Swapping side chains in a nanobody against a DUF1127 protein

The surface this nanobody covers is mostly helical, with a hydrophobic patch of phenylalanine, methionine and alanine bordered by charged and polar side chains. It belongs to the target, a DUF1127 domain-containing protein from Pseudomonadota. All structures and outcomes here are predictions from a model, not measurements, and real binding may differ.

Target sequence: MATEHSTKPMPLRLHIAQFQWANAMMRAANRALARGDEAALARIGFSAEHVDELRQSGGFPERVFRANYRTIAYLRRHGGRHAH

Starting nanobody: EVQLVESGGGLVQPGGSLRLSCAASGVTFDFSTMGWFRQAPGKGREFVATHSKFLSLGRTNYADSVKGRFTISRDNAGNSVYLQMNSLRAEDTAVYYCLFGVGPGPRLSGEYNYWGQGTQVTVSS

Predicted starting complex, target first:
């Protein structure tokens, strides 16, 4: 009944974990694509349409991983500080 | 910290229109889903619409109950999402919650979804 999503700051570990999870998932996808293993892409959870987009794009570019690392660094410096 | 701010709710007559807005702050993802749930009094949360981004691919999904009447859109930067609601009905009365999730869709959204405080939409004669 009383679910207080987003009206409370999420714990810093949960914020960071989402971006780390995204990077891990995207790295697994790039590795599977590089070896032609479409079954692995489906096991990660990508649809056929997503697989087609990955093939056309050549995978997730390094800039996306760097953006996520910068976001994690920002969160460690600023994002979880409510009482400081 | 990620924060979602909804706006645009209000009281309208049946057949009227409203446009909801939601801005995400704190961080942005090139690779994310934004959208809307709603909750009517005494009912569970109901999916309304999402916009999922995956590389250059954008995909929208709508609940059957709103198809053809509601349109979801997302700004160029992907930090804001909008819901144009036309031909409103009494059954659309609910609190509308913005959502943000990591990943390109429901199967790839983590369990750590963010939801806003909600904005009330009331459709009444």
């Amino acid at each position: 009944m009383a679910t207080e999503h987003s009206t409370k700051p999420m714990p810093l570990r949960l914020h960071i974990a989402q971006f780390q999870w995204a990077n891990a998932m995207m790295r697994a996808a790039n590795r599977a694509l590089a070896r032609g293993d479409e079954a692995a892409l489906a096991r990660i959870g990508f649809s056929a349409e997503h697989v087609d987009e990955l093939r056309q794009s050549g995978g997730f570019p390094e800039r996306v991983f760097r953006a996520n690392y910068r976001t994690i660094a920002y969160l460690r410096r600023h994002g979880g500080r409510h009482a400081h | 910290e990620v924060q979602l701010v909804e706006s645009g709710g209000g009281l309208v007559q049946p057949g009227g229109s409203l446009r909801l807005s939601c801005a995400a702050s704190g961080v942005t993802f090139d690779f994310s889903t934004m959208g809307w749930f709603r909750q009517a009094p005494g009912k569970g949360r109901e999916f309304v619409a999402t916009h999922s981004k995956f590389l250059s691919l954008g995909r929208t999904n709508y609940a059957d109950s709103v198809k053809g009447r509601f349109t979801i859109s997302r700004d160029n930067a992907g930090n804001s999402v909008y819901l144009q609601m036309n031909s409103l009905r009494a059954e659309d009365t609910a609190v509308y919650y913005c959502l943000f999730g990591v990943g390109p869709g429901p199967r790839l959204s983590g369990e750590y979804n963010y939801w806003g405080q909600g904005t009330q939409v009331t459709v009444s004669s």

Residues are numbered sequentially along each chain, without an antibody numbering scheme. The binder's three binding loops are CDR1, CDR2 and CDR3. Each variant is made from the working design, the best so far, and compared with it.

1. What happens with Asp30Phe/Ser109Gly? Predicted affinity is lower, and the model cannot place the binder with confidence. Asp30 in CDR1 forms a salt bridge with the target's Arg63, which an uncharged phenylalanine cannot do, while Ser109 in CDR3 has no steady contact. The missing charge is a plausible cause, though glycine could also loosen CDR3. The starting nanobody remains the working design.

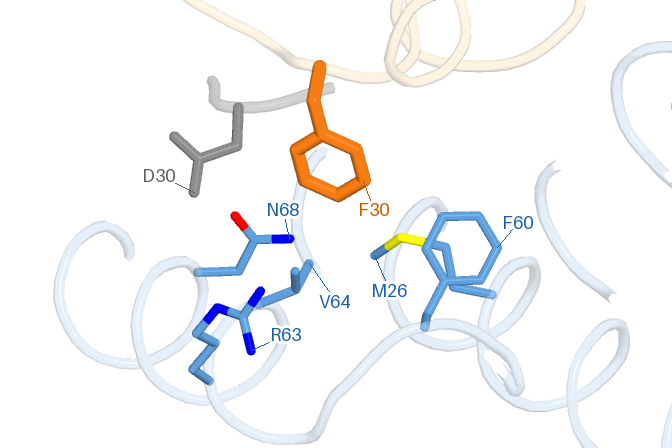
Asp30Phe near the target's Phe60, Arg63 and Val64, with the old side chain gray, the new one orange and target residues blue. Throughout, dashed lines are the polar contacts of just the one model drawn; the text goes by what most predictions agree on, which may be fewer bonds.

2. How does Tyr112Phe fare in CDR3? It ranks about the same and is not kept. Tyr112 rests against the target's Gln18, whereas phenylalanine, the same ring without a hydroxyl, finds no steady partner. That contact seems to contribute little.

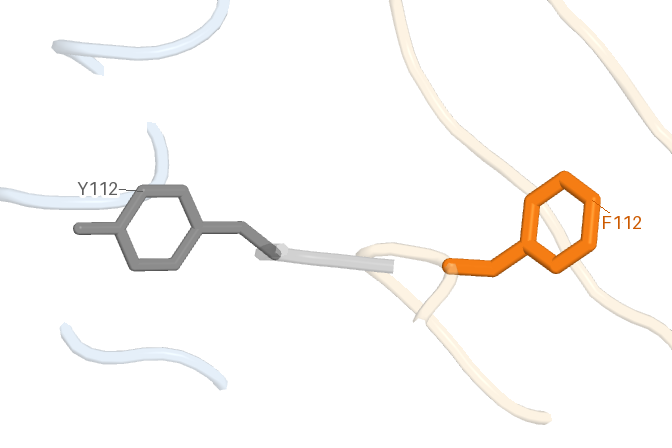
Tyr112Phe, with the old binder laid onto the new pose and no target residue close enough to draw.

3. What comes of Asp30Phe/Tyr112Ile? The pair is a predicted loss and is dropped. The originals meet the target's Arg63 and Gln18, respectively, but the variant has no reliable pose. Asp30Phe has now appeared in two losses, which casts suspicion on removing the salt bridge, although neither variant isolates it.

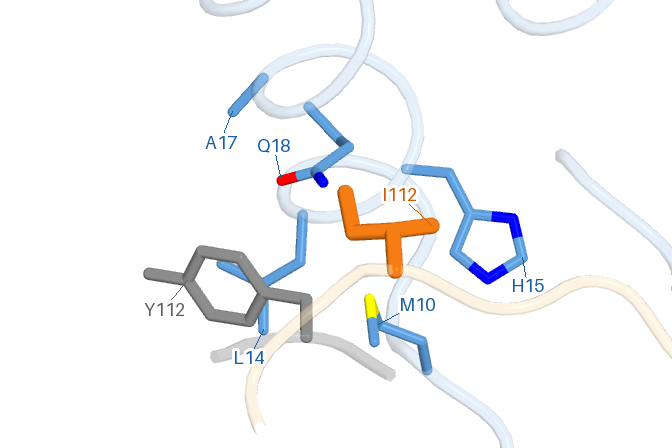
Tyr112Ile near the target's Leu14, His15 and Gln18.

4. Does Val102Leu change anything in CDR3? Predicted affinity holds level, so valine stays. Val102 packs against the target's Gln18 and Ala22, and the longer leucine keeps both while reaching Phe19. There appears to be room for a larger hydrophobic side chain, but no reward for it.

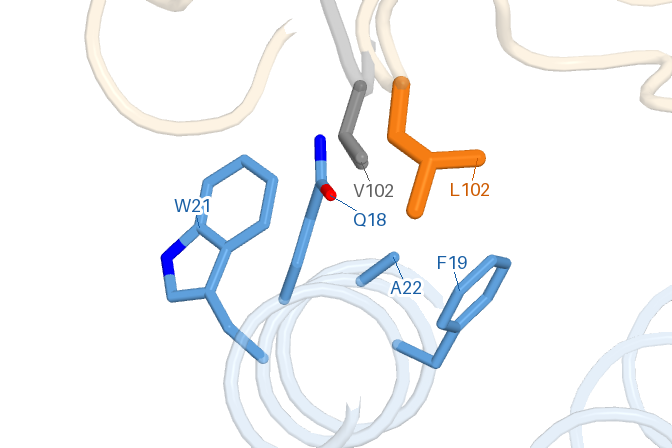
Val102Leu beside the target's Gln18, Phe19, Trp21 and Ala22.

5. And Val102Gly, at the same position? This variant is less likely to bind, by the model, and is set aside. Glycine has no side chain to lay against the target's Gln18 and Ala22, and the pose becomes uncertain. Since valine and leucine both serve, the position probably needs some hydrophobic bulk, or a backbone less flexible than glycine's.

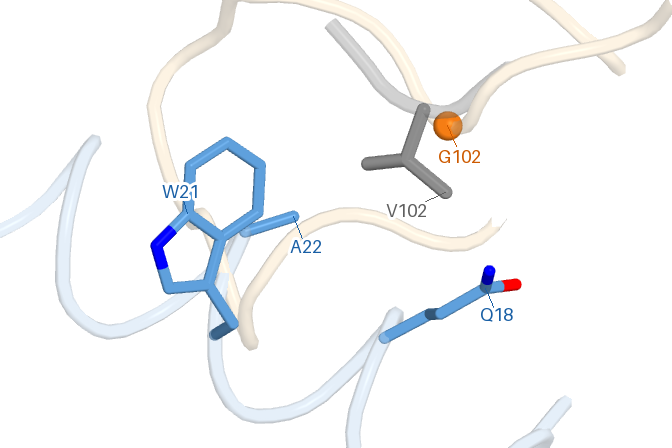
Val102Gly laid onto the earlier pose, near the target's Gln18, Trp21 and Ala22.

6. Where does Leu55Trp/Leu108Ile rank? It ranks lower, leaving the working design unchanged. Leu55 in CDR2 fits against the target's Glu53, Leu54 and Phe60, while Leu108 in CDR3 has no lasting contact. Tryptophan may be too large for the leucine's place, but with two swaps and no dependable pose, that is only an inference.

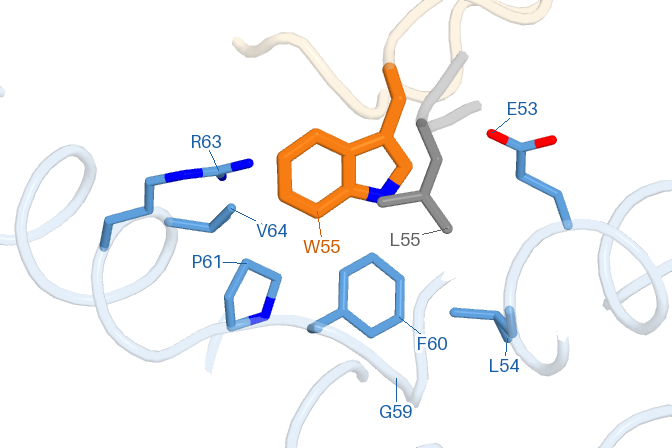
Leu55Trp near the target's Glu53, Leu54, Phe60 and Pro61.

7. What is the effect of Gly110Met/Tyr114Thr in CDR3? The result is a predicted loss, and neither swap is kept. Gly110 has no steady partner, but Tyr114 both packs against and hydrogen-bonds to the target's His15. The model finds no convincing pose for the variant. Threonine may be too short to replace the ring, though the methionine could also be responsible.

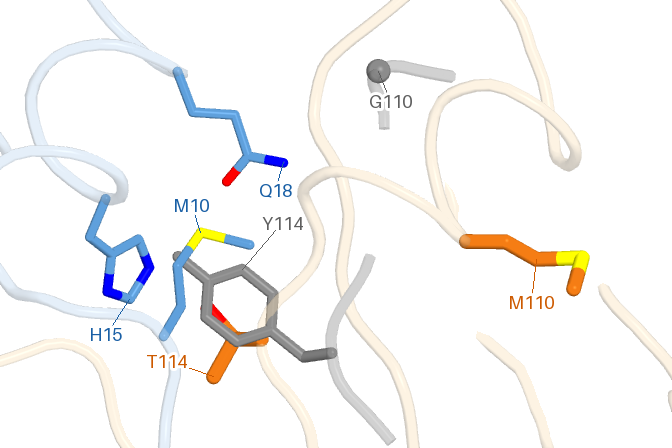
Tyr114Thr and Gly110Met near the target's Met10, His15 and Gln18.

8. What does Tyr114Lys do by itself? Predicted affinity falls, so tyrosine stays. A flexible, positively charged chain replaces the ring that lies against the target's His15, and the binder no longer settles into a clear position. Together with the threonine variant, this suggests that the site prefers a broad packing surface.

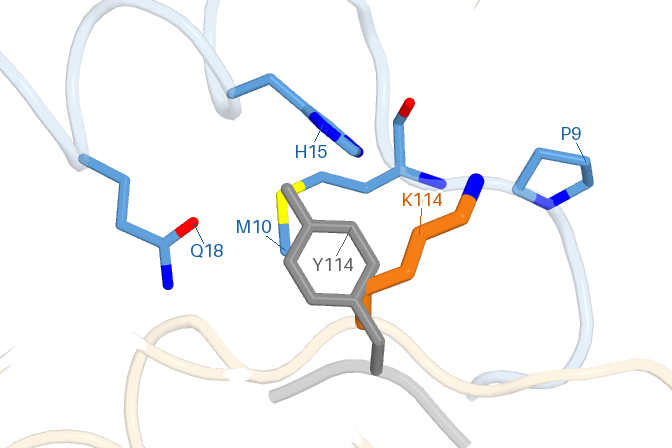
Tyr114Lys near the target's Met10, His15 and Gln18.

9. How does CDR1 take Phe29Met/Phe31Arg? The variant ranks lower and is discarded. Phe29 touches the target's Phe19, and Phe31 covers a hydrophobic patch made of Ala22, Met25, Met26 and Phe60. No trustworthy pose remains. Burying arginine's charge in that patch would probably be costly, but the loss of the Phe29 ring cannot be separated from it.

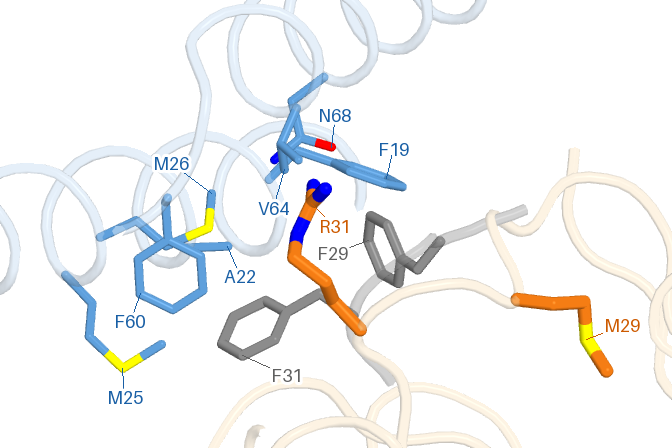
Phe31Arg and Phe29Met laid onto the earlier pose, near the target's Phe19, Met25, Met26 and Phe60.

10. Does Gly58Asp matter in CDR2? There is no real change in rank, and glycine is retained. Neither residue holds a steady contact with the target. The pose does shift, taking the binder's Val102 off the target's Gln18 and its Tyr114 out of packing with His15. The contacts do not explain why this costs so little.

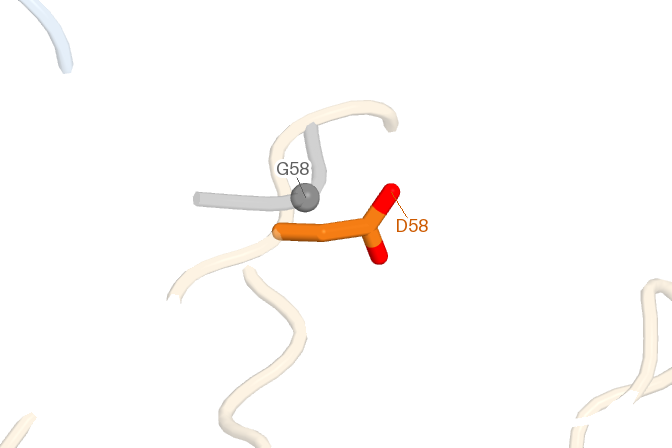
Gly58Asp, with no target residue close enough to draw.

11. What follows from Phe29Arg/Ser56Gly? By the model, binding is less likely, and the pair is dropped. Phe29 in CDR1 leans on the target's Phe19, while Ser56 in CDR2 hydrogen-bonds to Glu53 through both backbone and side chain. The new pose is uncertain. Trading a ring for a charge or removing the serine hydroxyl could each account for the loss.

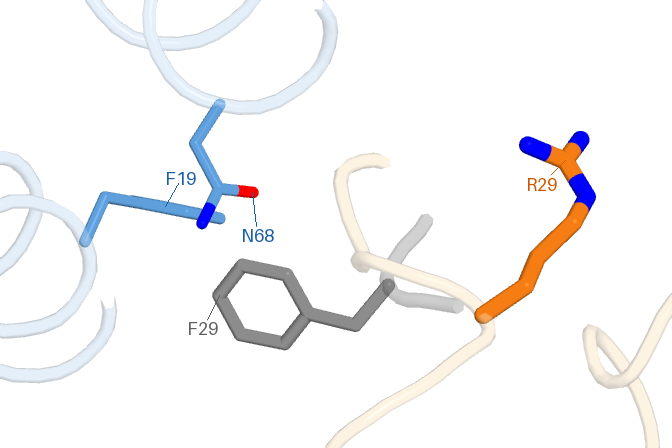
Phe29Arg laid onto the earlier pose, near the target's Phe19 and Asn68.

12. How does Tyr114Phe compare? It brings a large predicted gain and becomes the working design. The hydrogen bond to the target's His15 goes, but the pose shifts and the ring now packs among His15, Phe19, Thr71 and Leu75. The binder's Phe100 and Asn113 also reach the target's Phe19, and its framework Val2 meets Tyr74. Without a hydroxyl to satisfy, the ring can probably settle into more hydrophobic surroundings, which would also suit threonine and lysine poorly.

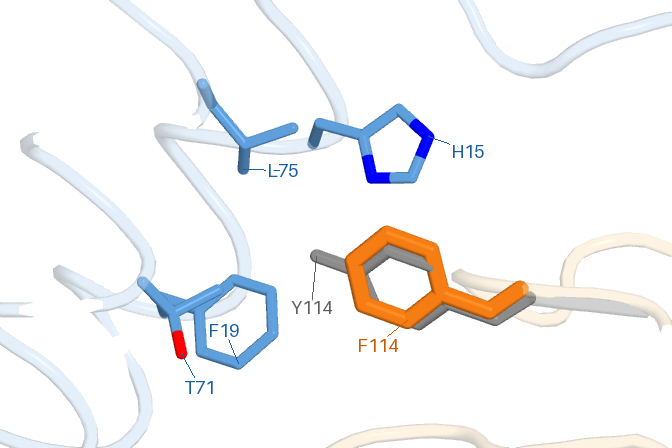
Tyr114Phe among the target's His15, Phe19, Thr71 and Leu75, with the old binder laid onto the new pose.

13. What about Val27Leu/Gly110Ser? Predicted affinity is higher, and both swaps are carried forward. Leu27 in CDR1 only grazes the target's Thr71, as valine did. In CDR3, Gly110 brushed the target's Thr7, and serine now brushes Glu4, Lys8 and Met10. The clearer change is indirect: the binder's Ser109 and the backbone of its framework Arg45 gain hydrogen bonds to the target's Glu4. Holding this N-terminal stretch may explain the gain, but neither swap can be credited alone.

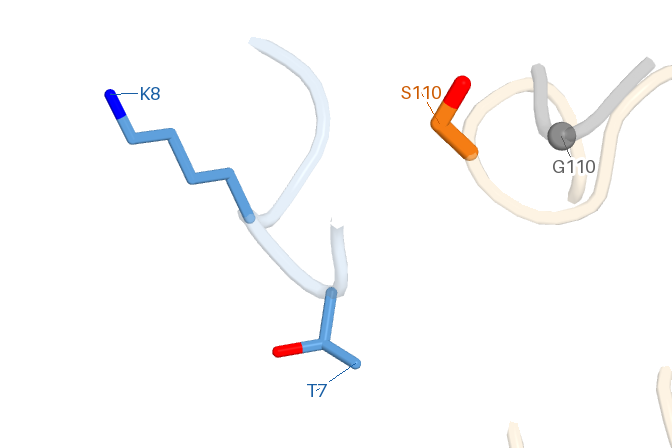
Gly110Ser near the target's Thr7 and Lys8.

14. Where does Leu55Tyr/Asn113Tyr leave the binder? It ranks far lower and is not adopted. Leu55 sits against the target's Glu53, Leu54 and Phe60. Asn113 in CDR3 hydrogen-bonds to the target's His15 and Gln18 and packs against His15 and Phe19. With tyrosines at both sites, the model has no firm pose. Either ring might crowd a close fit, and the tryptophan variant raised the same suspicion at position 55.

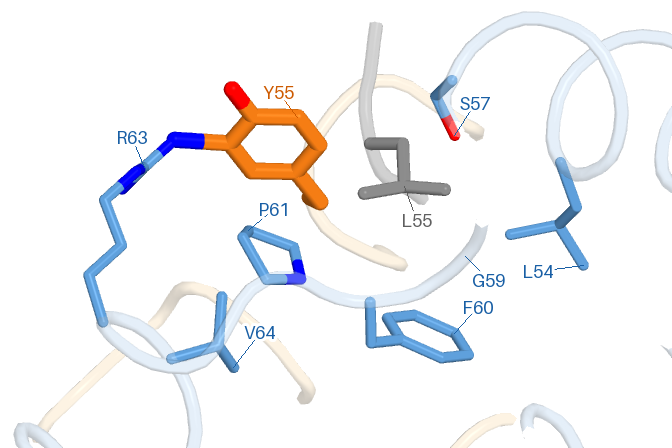
Leu55Tyr near the target's Leu54, Phe60 and Pro61.

15. How does CDR2 respond to Phe54Pro/Arg59Asn? A predicted loss results, so the working design stands. Phe54 lies among the target's Phe46, His50, Glu53, Leu54 and Phe60, of which proline reaches only His50 and Phe60. Asparagine gives up Arg59's salt bridge to the target's Glu49. Nearby, the binder's Leu55 comes away from Leu54 and Phe60, and its Ser56 loses the side-chain bond to Glu53. The loop's whole grip seems to loosen, with either swap a possible cause.

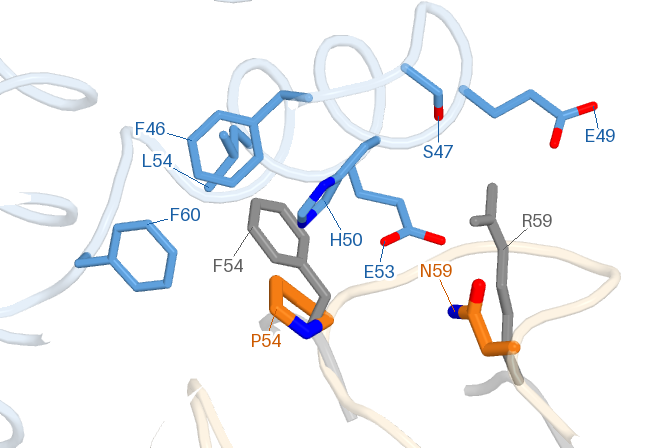
Phe54Pro and Arg59Asn near the target's Phe46, Glu49, His50, Glu53 and Phe60.

16. What do Thr28Ser/Leu108Pro bring? The variant is more likely to bind, by the model, and becomes the working design. Thr28 in CDR1 packed against the target's Ala67, while serine only skims Val64, Ala67 and Asn68. In CDR3, Leu108's packing on the target's Glu4 fades to a light touch from proline. These contacts do not explain the gain. Proline may stiffen the loop in a useful shape, but the swaps are not tested apart.

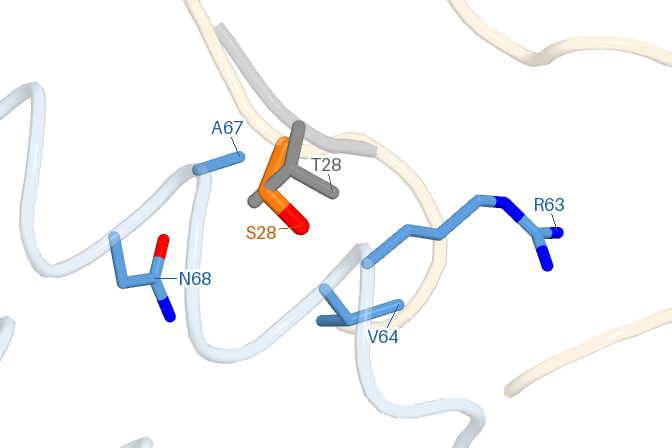
Thr28Ser near the target's Val64, Ala67 and Asn68.

17. What is the outcome of Leu27Tyr/Ser56Tyr? Predicted affinity is much lower, and both swaps are dropped. Position 27 stays marginal, brushing the target's Ala67 instead of Thr71. Tyr56 keeps the backbone bond to the target's Glu53 but replaces serine's side-chain bond with packing, and the binder's Pro104 loses contact with the target's Trp21. A short hydroxyl probably suits the glutamate better, though Tyr27 may share the blame.

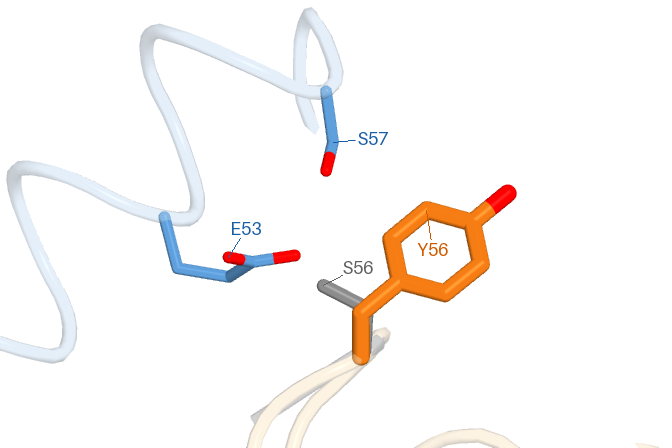
Ser56Tyr beside the target's Glu53 and Ser57.

18. How does Ser109Asn rank in CDR3? It falls far lower, so serine stays. Ser109 hydrogen-bonds to the target's Glu4 through backbone and side chain, whereas asparagine merely grazes Ala2 and His5. The backbone bond between the binder's Arg45 and Glu4 disappears too. Although both residues are polar, serine's size and geometry appear important for holding the target's N-terminus.

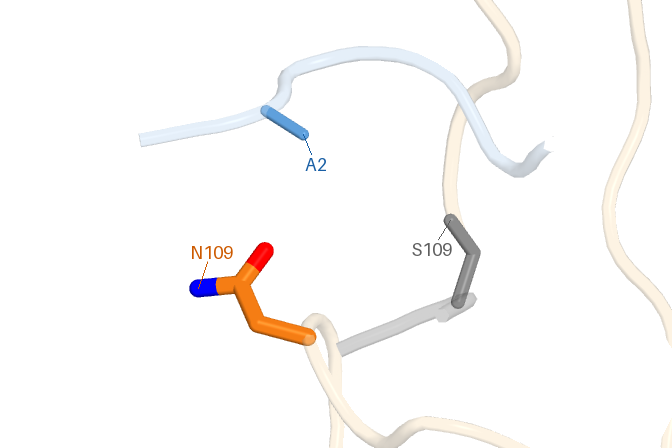
Ser109Asn near the target's Ala2, with the old binder laid onto the new pose.

19. What does Glu111Pro do in CDR3? It causes a large predicted loss and is not kept. Glu111 makes a backbone hydrogen bond to the target's Gln18, while proline only brushes Met10. The pose shifts, and the binder's Val2, Arg45 and Val102 lose contacts with the target's Tyr74, Glu4 and Ala22, respectively. New packing of its Phe31 on Phe46 and its Tyr112 on Leu14 does not compensate. Proline lacks a backbone NH and restricts the chain, either of which could upset this loop.

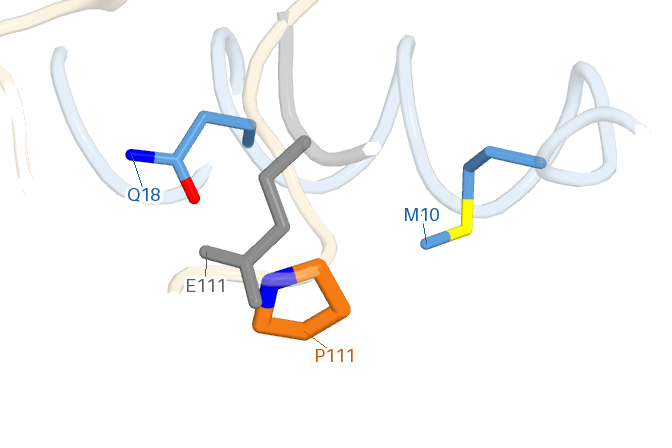
Glu111Pro near the target's Met10 and Gln18.

The best design overall is variant 16, which carries Val27Leu/Thr28Ser/Leu108Pro/Gly110Ser/Tyr114Phe. It ranks far higher than the start, and its interface is predicted with confidence.

Final nanobody: EVQLVESGGGLVQPGGSLRLSCAASGLSFDFSTMGWFRQAPGKGREFVATHSKFLSLGRTNYADSVKGRFTISRDNAGNSVYLQMNSLRAEDTAVYYCLFGVGPGPRPSSEYNFWGQGTQVTVSS

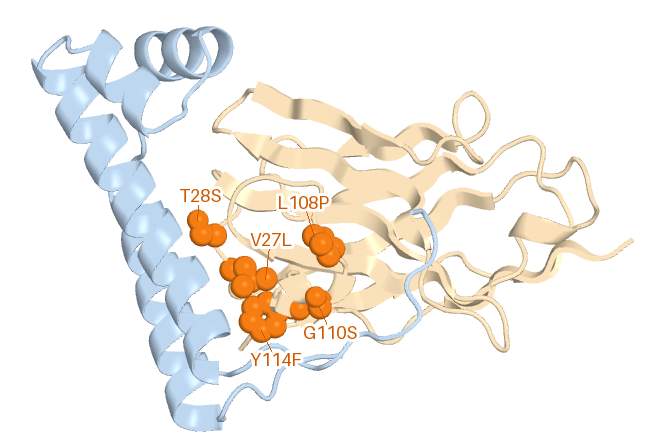
The whole final complex, with the target pale blue, the binder pale orange and side chains that differ from the start as orange spheres.

What does this target want from a binder? The predictions favor hydrophobic side chains at its core. The clearest case is the binder's Phe114, against the target's His15, Phe19, Thr71 and Leu75. Valine or leucine at binder position 102 covers Gln18, Phe19 and Ala22. The binder's Phe31, Phe54 and Leu55 gather around the target's Phe60, though they were changed only in paired swaps.

Around this core, the predictions favor well-placed polar groups: the binder's Ser109 on the target's Glu4, and an unhindered backbone at position 111 facing Gln18. Paired swaps give less direct support for the binder's Asp30 opposite Arg63, Ser56 opposite Glu53, and Asn113 between His15 and Gln18.

The model disfavors glycine at binder position 102, asparagine at 109, proline at 111, and lysine at 114, where even tyrosine ranks well below phenylalanine. Bulky rings at 55, 56 or 113 and arginine at 29 or 31 also appear only in predicted losses, though always alongside another swap.